Nanobody changes against a RelE/ParE family toxin from Phyllobacteriaceae

A glutamate on a target helix, with greasy leucine and alanine close by, gives this site its character: a binder here must answer acid and oil together. The target is a type II toxin-antitoxin system toxin of the RelE/ParE family, and the binder is a nanobody. Structures and outcomes alike were computed, not measured, so any predicted effect on binding may be wrong.

Target sequence: MAYRLIFAPLAERDLAEIEAFISVESPLAAQRMILRFEKAAMMLTERPYVGAPVLLPKRRGLRKWTVSPYVIFYRIADEELQIVRILHSARDIHRQLPTE

Starting nanobody: QVQLVESGGGLVQAGGSLRLSCAASESLSSFKEAGWFRQAPGPEREFVATISILSGLGYYRNSVKGRFTISRDNAKNTVYLQMNNMKPEDTAVYYCAASRRYFSTDPERFDYWGQGTQVTVSS

Folding the sequences together gives this model.
């Protein structure tokens, strides 16, 4: 059974910021990046456990999936696949991820 | 103001097919996503299918996967729902919706709605 896809408000803001940032140089590249996030999100709803666990304190159940140069952070809860954040891989993820 | 107008609803026997259309008053490219929701007697609209306007990829409620197909025609500013092998539990008012936000099955994330079209599946 595929999970319901839920984007947290911060993840929605992350997507909008990424699209805007890339669009400054290339609107076409921004569209391609958004397409890659769409395909990854659909795949995760069907194969939610393929992402690696995030091994940080107080972030139980958080998983990550790379869509270079970004990382999708997500959680599986009940029948939902919850996209928590989408961050550039060079960011300090300790400070950017919510704790429990 | 954005207007979404559904058509194609009606009465069909179980196992039959219907095709719903949703005509938008502006270019579909102004949206990120469009979709179909339905409401049977009860308080909630439930997700049926959504489509990314950019990619054309569809996302479906489990109970309709393999039976329903969402598509869009950018030239006609129209979104379609092809409903095959229909069942009595598909009986509902079907609403077209559109959003400028990403990847949602949550009706609260859709800002634009049609008036709905009745679909009735007789057993």

Residues are numbered sequentially along each chain, not by an antibody scheme. The glutamate is the target's E12, which the binder's R109 met with a salt bridge in the starting model. Nearby, binder K32 paired with target E19, and Y102 lay against L15 and A16 while hydrogen bonding to E19. CDR2 covered the target's L35, E38, K39 and M42, and F103 sat against L5 and F7. This starting design was the first baseline.

The first mutant carried L57S, in CDR2. Predicted affinity was essentially unchanged, and the baseline stayed. L57 had rested on the target's K39 and M42; S57 only grazed E38 and M42, while binder L54 picked up L35. The small polar serine gave up greasy contact, but that contact probably contributed little.

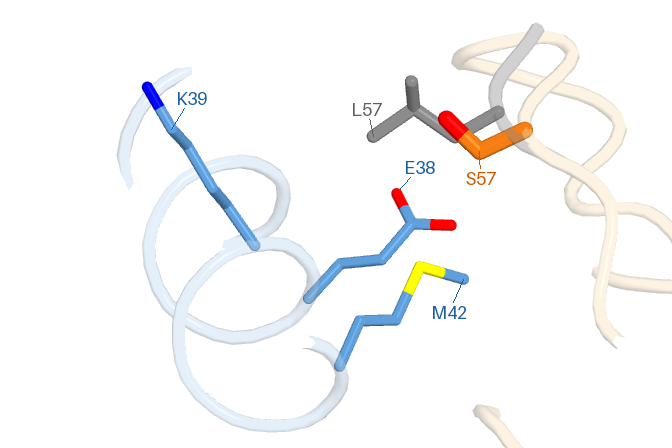
Close-up of L57S, with the old side chain in gray, the new one in orange and the target's E38, K39 and M42 in blue. Dashes in these pictures mark polar contacts in a single prediction; a bond that most other predictions lack is treated as absent in the text.

The next mutant carried G58R, also in CDR2. It was predicted to bind about as well as the baseline, which was kept. G58 had only brushed target M42, and R58 found no lasting partner. Binder Y59 lost its hydrogen bond to the backbone of target Y3, while L54 gained contact with I34; these shifts may have offset each other.

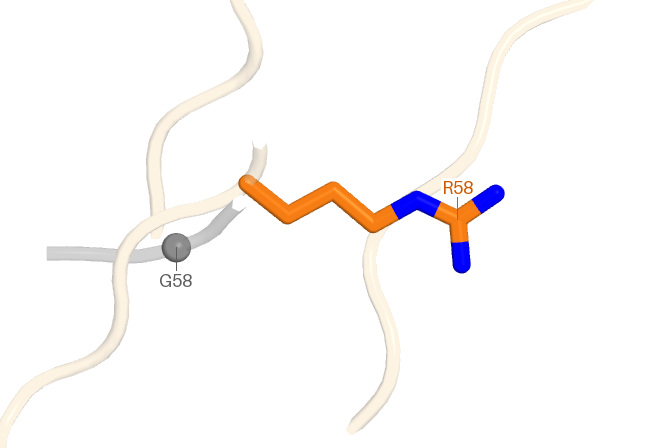
Close-up of G58R, with no target residue near enough to be drawn.

S55Y, another CDR2 change, was tried alone. Predicted affinity fell, and the baseline stayed. S55 had nestled against the target's L35 and hydrogen bonded to E38. The mutant's pose was too uncertain to read new contacts, but tyrosine is much larger than serine and may have been crowded there.

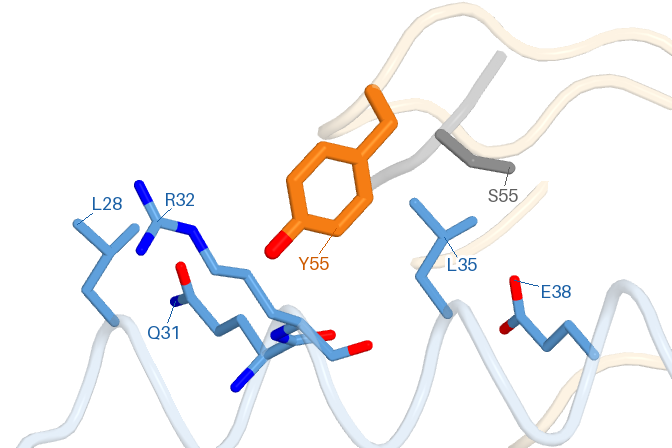
Close-up of S55Y beside the target's L35, E38 and Q31.

One mutant combined L57Q + G58W in CDR2 with Y102V + R109N in CDR3. The set was predicted to weaken binding, so it was dropped. In the baseline, Y102 touched the target's L15 and A16 and hydrogen bonded to E19, while R109 held E12 and the backbone of F7. The new pose was unreliable. Asparagine cannot replace arginine's charge opposite E12, which may have hurt, but the four changes were not separated.

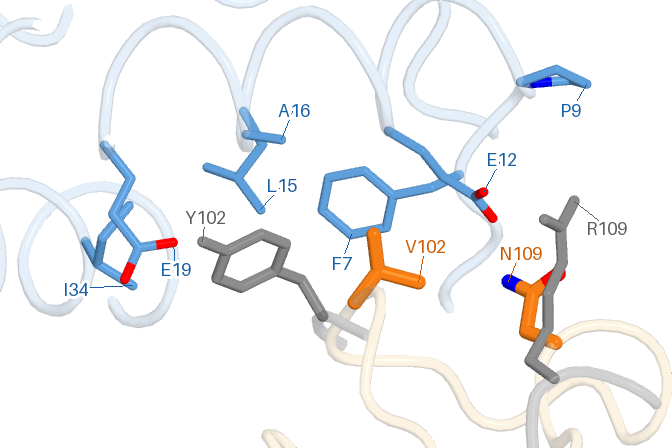
Close-up of Y102V and R109N near the target's E12, L15 and E19.

L57I came next, on its own. The modelled interaction was neither clearly stronger nor weaker, and the baseline stayed. I57 lost the steady contact that L57 had made with the target's K39 and M42, while binder F103 gained A41. As with serine at this position, the lost contact seems to have mattered little.

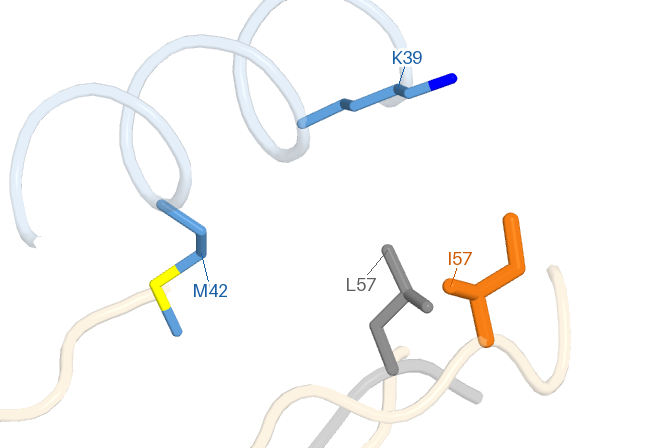
Close-up of L57I with the target's K39 and M42.

Another mutant joined K32R + A34M in CDR1 to R101L + E108D in CDR3. Predicted affinity held level, and the baseline was unchanged. R32 kept the salt bridge to target E19, plausibly because arginine and lysine are both positively charged. L101 lay against E12, which R101 had only grazed. Positions 34 and 108 had no steady target contact before or after.

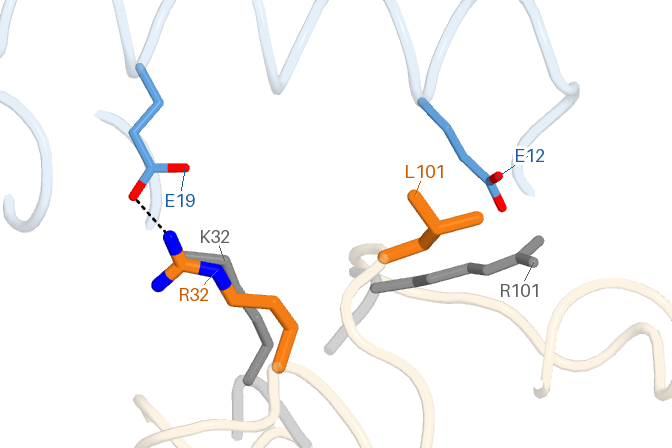
Close-up of K32R and R101L with the target's E12 and E19.

The following mutant carried L57Y + R101L + F103I + D106S, spanning CDR2 and CDR3. Predicted affinity rose, and this became the new baseline. Y57 covered the target's L35 and K39, L101 settled on E12, I103 moved from L5 and F7 to E38, and S106 reached I6. Binder Y59 exchanged its hydrogen bond to the Y3 backbone for one to E38, S55 lost its own bond to E38, and the backbone of Y102 gained one to E12. Tyrosine's larger ring may have helped at 57, but no single change can be credited.

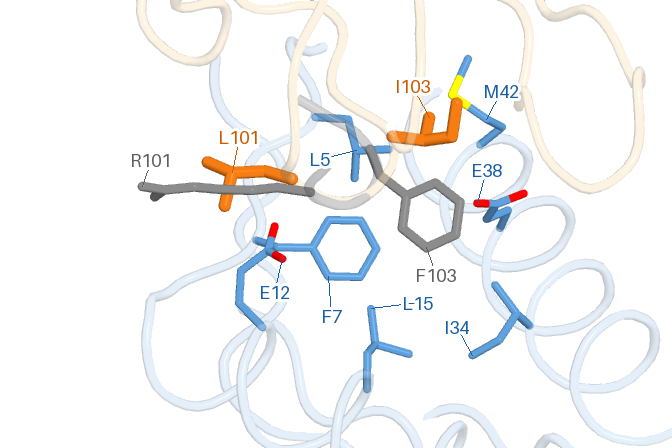
Close-up of F103I and R101L around the target's E12, E38 and L5.

L101F was then tested alone in CDR3. It was predicted to impair binding, and the baseline stayed. L101 had rested on target E12, but F101 scarcely met it. Binder Y102 lost both its backbone hydrogen bond to E12 and its packing there, and S55 lost L35, though I103 gained F7. The bulkier ring probably disturbed its neighbors.

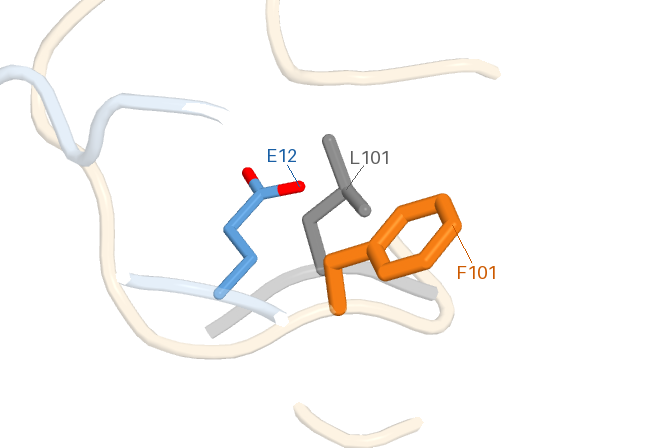
Close-up of L101F with the target's E12.

Y102F + S104R altered two CDR3 positions. Predicted affinity dropped sharply, and the mutant was rejected. Y102 had touched the target's E12, L15, A16 and I34 and hydrogen bonded to E19; S104 had hydrogen bonded to the backbone of L5. The predicted pose was not dependable. Phenylalanine has no hydroxyl to bond with E19, a likely cost, but the share due to S104R is unknown.

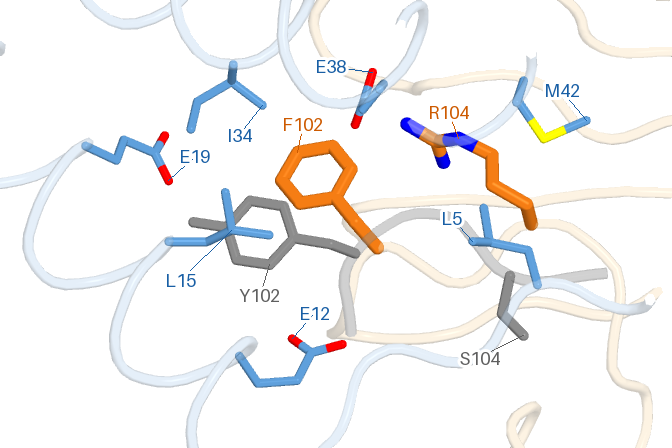
Close-up of Y102F and S104R laid onto the earlier design's pose, with the target's L5, E12 and E19.

Y57S + Y102R + S104G + T105L changed one CDR2 and three CDR3 positions. The modelled interaction became much weaker, and the baseline remained. At risk were Y57's contact with the target's L35 and K39, Y102's links to E12 and E19, and the hydrogen bonds of S104 and T105 to the backbone of L5. No trustworthy pose showed what replaced them. Neither glycine nor leucine has a side chain that can hydrogen bond, which may explain part of the fall.

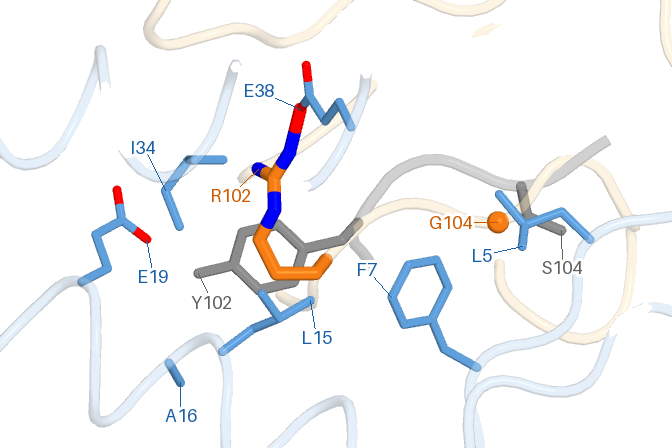
Close-up of Y102R and S104G near the target's L5, L15 and E19.

Y57F + I103F put phenylalanine into CDR2 and CDR3. Predicted affinity was lower, so the baseline stayed. F57 touched more of the target, adding E38 and M42 to L35 and K39, and F103 added F7 and L15 to E38. Binder L54 also gained E19 and I34, and S55 regained its hydrogen bond to E38. Against that, S104 and T105 each lost a hydrogen bond to the L5 backbone, and Y102 lost its packing on E12. Lost polar contacts may have outweighed the greasy gains.

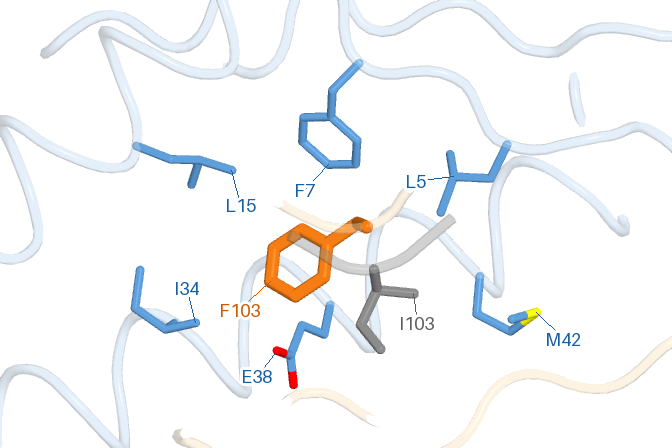
Close-up of I103F with the target's F7, L15 and E38.

Y59M + L101M placed methionine in CDR2 and CDR3. The pair was predicted to weaken binding and was set aside. Y59 had hydrogen bonded to target E38 and covered K39 and M42, while L101 had rested on E12. The new arrangement could not be modelled with assurance. Methionine lacks the hydroxyl that tyrosine offered E38, a plausible loss, though the changes were not tested apart.

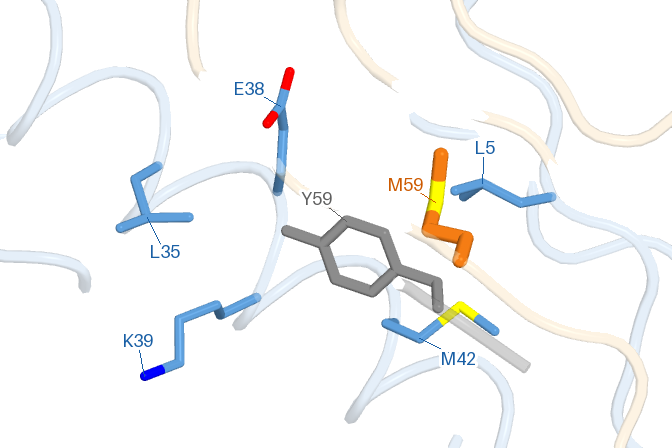
Close-up of Y59M with the target's E38, K39 and M42.

A34M + L101K paired a CDR1 change with one in CDR3. The mutant was predicted to improve binding and became the baseline. Position 34 made no steady target contact before or after, and K101 touched E12 more lightly than L101 had. Binder L54 gained I34. Lysine's positive charge near acidic E12 may have helped, but the contacts explain little and the two changes were not isolated.

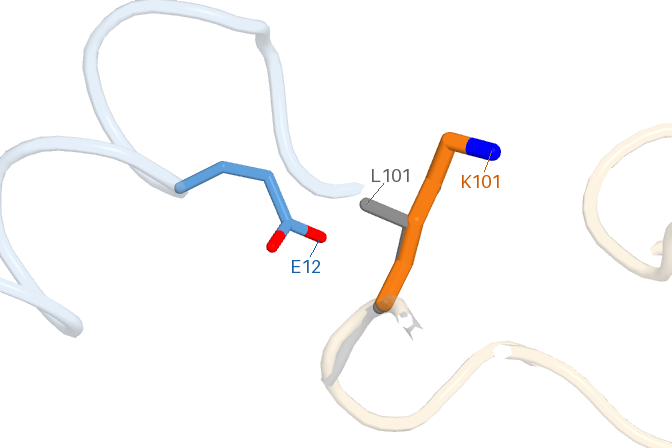
Close-up of L101K with the target's E12.

K32H + Y102N changed CDR1 and CDR3. Predicted affinity fell, and the baseline was retained. H32 lost the salt bridge to target E19. N102 hydrogen bonded to E12 and touched F7 and L15, but gave up E19, A16 and I34; binder L54 also lost Q31. Histidine, usually mostly uncharged at neutral pH, is probably a weak substitute for lysine here.

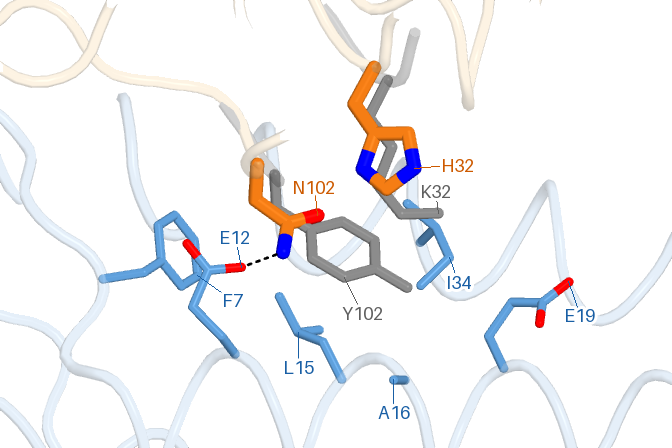
Close-up of Y102N and K32H around the target's E12, L15 and E19.

S52G + Y102F came from CDR2 and CDR3. The modelled interaction got weaker, and the baseline stayed. G52 lost S52's hydrogen bond to target E38. F102 kept the backbone hydrogen bond to E12 and touched F7, L15, I34 and E38, but lost the bond to E19. Removing two hydroxyls from an acidic surface likely cost something, in unknown proportions.

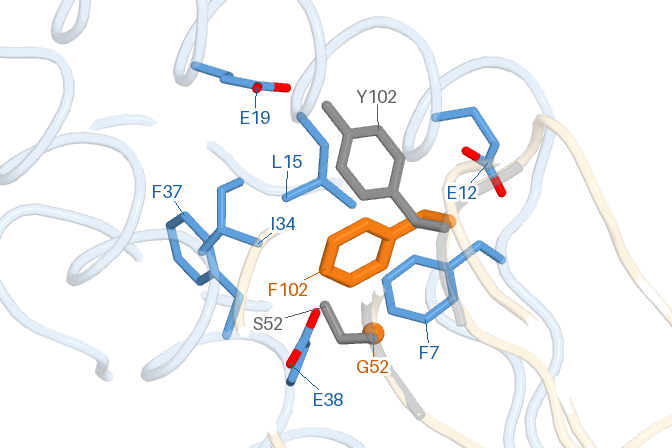
Close-up of Y102F and S52G with the target's E12, E19 and E38.

S52P + T105I again touched CDR2 and CDR3. Predicted affinity plunged, and the mutant was discarded. S52 had hydrogen bonded to target E38, while T105 had bonded to the backbone of L5 and rested on M42. The resulting pose was unreliable. Neither new side chain can hydrogen bond, a probable handicap, but the damage cannot be divided between them.

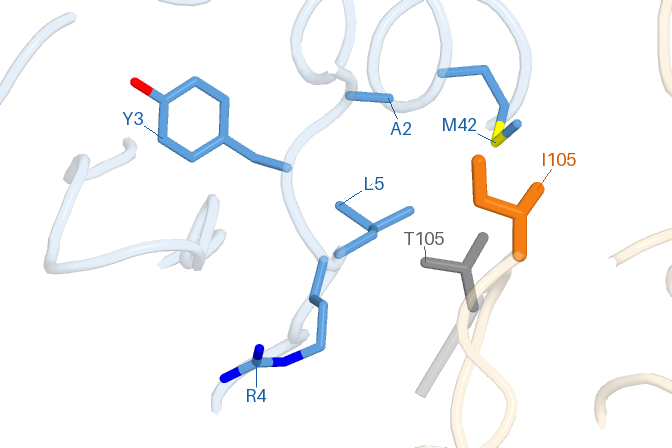
Close-up of T105I near the target's L5 and M42.

E33D was a single change in CDR1. Predicted affinity climbed steeply, and the mutant became the baseline. Neither E33 nor D33 made steady target contact. Elsewhere, binder L54 gained E19 and S106 lost a hydrogen bond to R4. These shifts do not explain so large a gain; the shorter acid might subtly resettle the loop, but that is a guess.

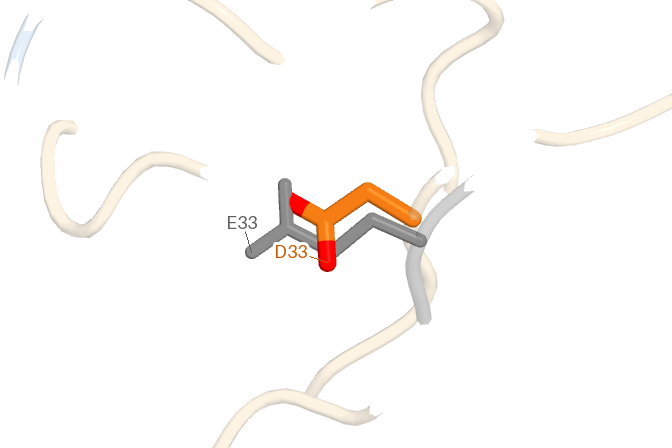
Close-up of E33D, with no target residue near enough to be drawn.

Y59W + Y102V replaced a tyrosine in each of CDR2 and CDR3. The pair was predicted to weaken binding severely, and the baseline held. W59 covered the target's L35, E38, K39 and M42 but lost the hydrogen bond to E38. V102 kept E12 and L15 and gained F7, yet lost both hydrogen bonds, to E12 and E19. Binder S55 also lost its bond to E38, and L54 lost E19. Greasy contact alone probably could not make up for the missing polar ones.

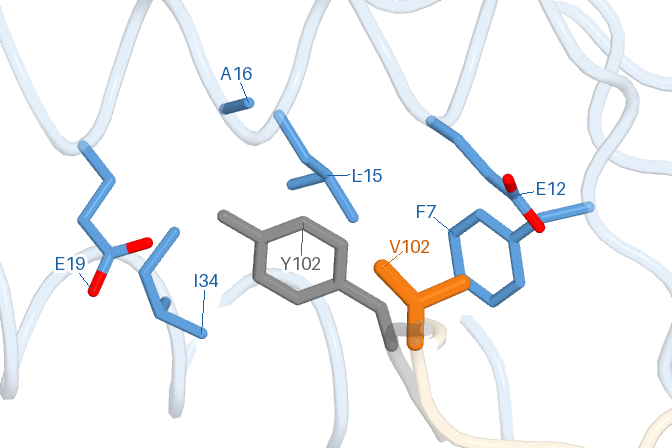
Close-up of Y102V with the target's E12, L15 and E19.

K32D + L54V + I103L + S104G spread across all three CDRs. Predicted affinity fell steeply, and the baseline stayed. K32 had paired with target E19, L54 had covered E19, Q31 and I34, I103 had met L5, E38 and M42, and S104 had bonded to the L5 backbone. No dependable pose emerged. Aspartate would set negative charge against E19, a likely penalty, though not an isolated one.

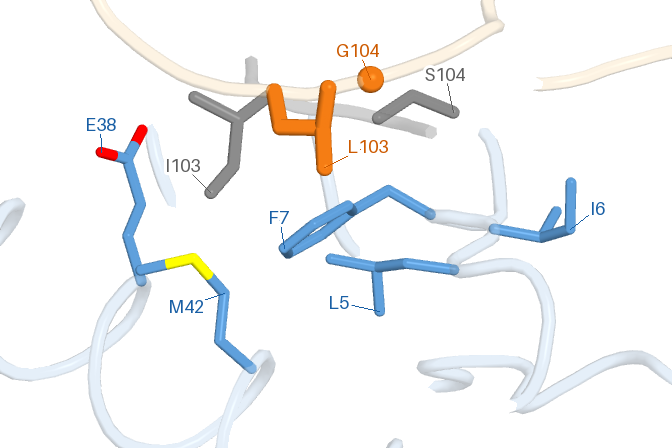
Close-up of I103L and S104G near the target's L5, E38 and M42.

The best design overall was therefore the E33D mutant, which differs from the start by E33D, A34M, L57Y, R101K, F103I and D106S. Its predicted affinity is far higher than that of the starting nanobody.

Final nanobody: QVQLVESGGGLVQAGGSLRLSCAASESLSSFKDMGWFRQAPGPEREFVATISILSGYGYYRNSVKGRFTISRDNAKNTVYLQMNNMKPEDTAVYYCAASRKYISTSPERFDYWGQGTQVTVSS

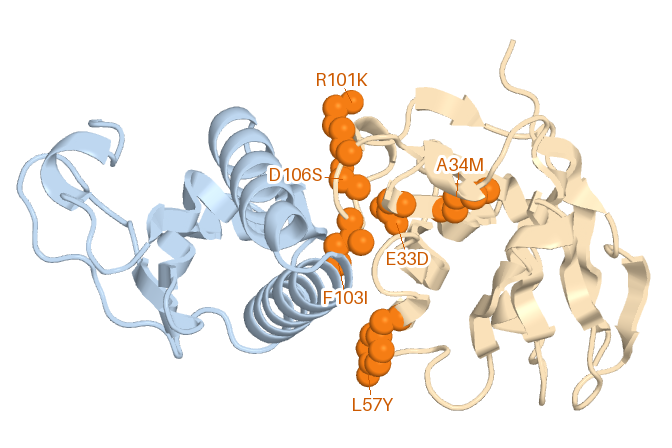
The whole final complex, with the target in pale blue, the binder in pale orange and the side chains that differ from the start as orange spheres.

The predictions favor a binder that answers this target's acids with positive charge and hydroxyls while covering the oily patches between them. Position 32 wants a positive side chain facing target E19: arginine was tolerated, while histidine and aspartate appeared only in weaker sets. R109 answers E12, though its one replacement was never tested alone. Y102 suits a mixed patch, joining ring contact with L15, A16 and I34 to a hydrogen bond with E19; phenylalanine, valine, asparagine and arginine all came in weaker combinations. Y59, S52 and S55 serve E38, and S104 and T105 hold the L5 backbone, so small or hydroxyl-bearing side chains look worth keeping there. Only S55Y tested one of these positions alone, and it argues against bulk at 55.

Position 57 was forgiving at first, and tyrosine there belongs to an improved set. Isoleucine at 103 does too, while phenylalanine and leucine later fared worse in company. At 101, lysine came with a gain and phenylalanine alone with a loss. Aspartate at 33 has the clearest single-change support, but no contact to explain it. The things to avoid are negative charge facing E19, extra bulk in tight spots, and trading hydrogen bonds for greasy surface.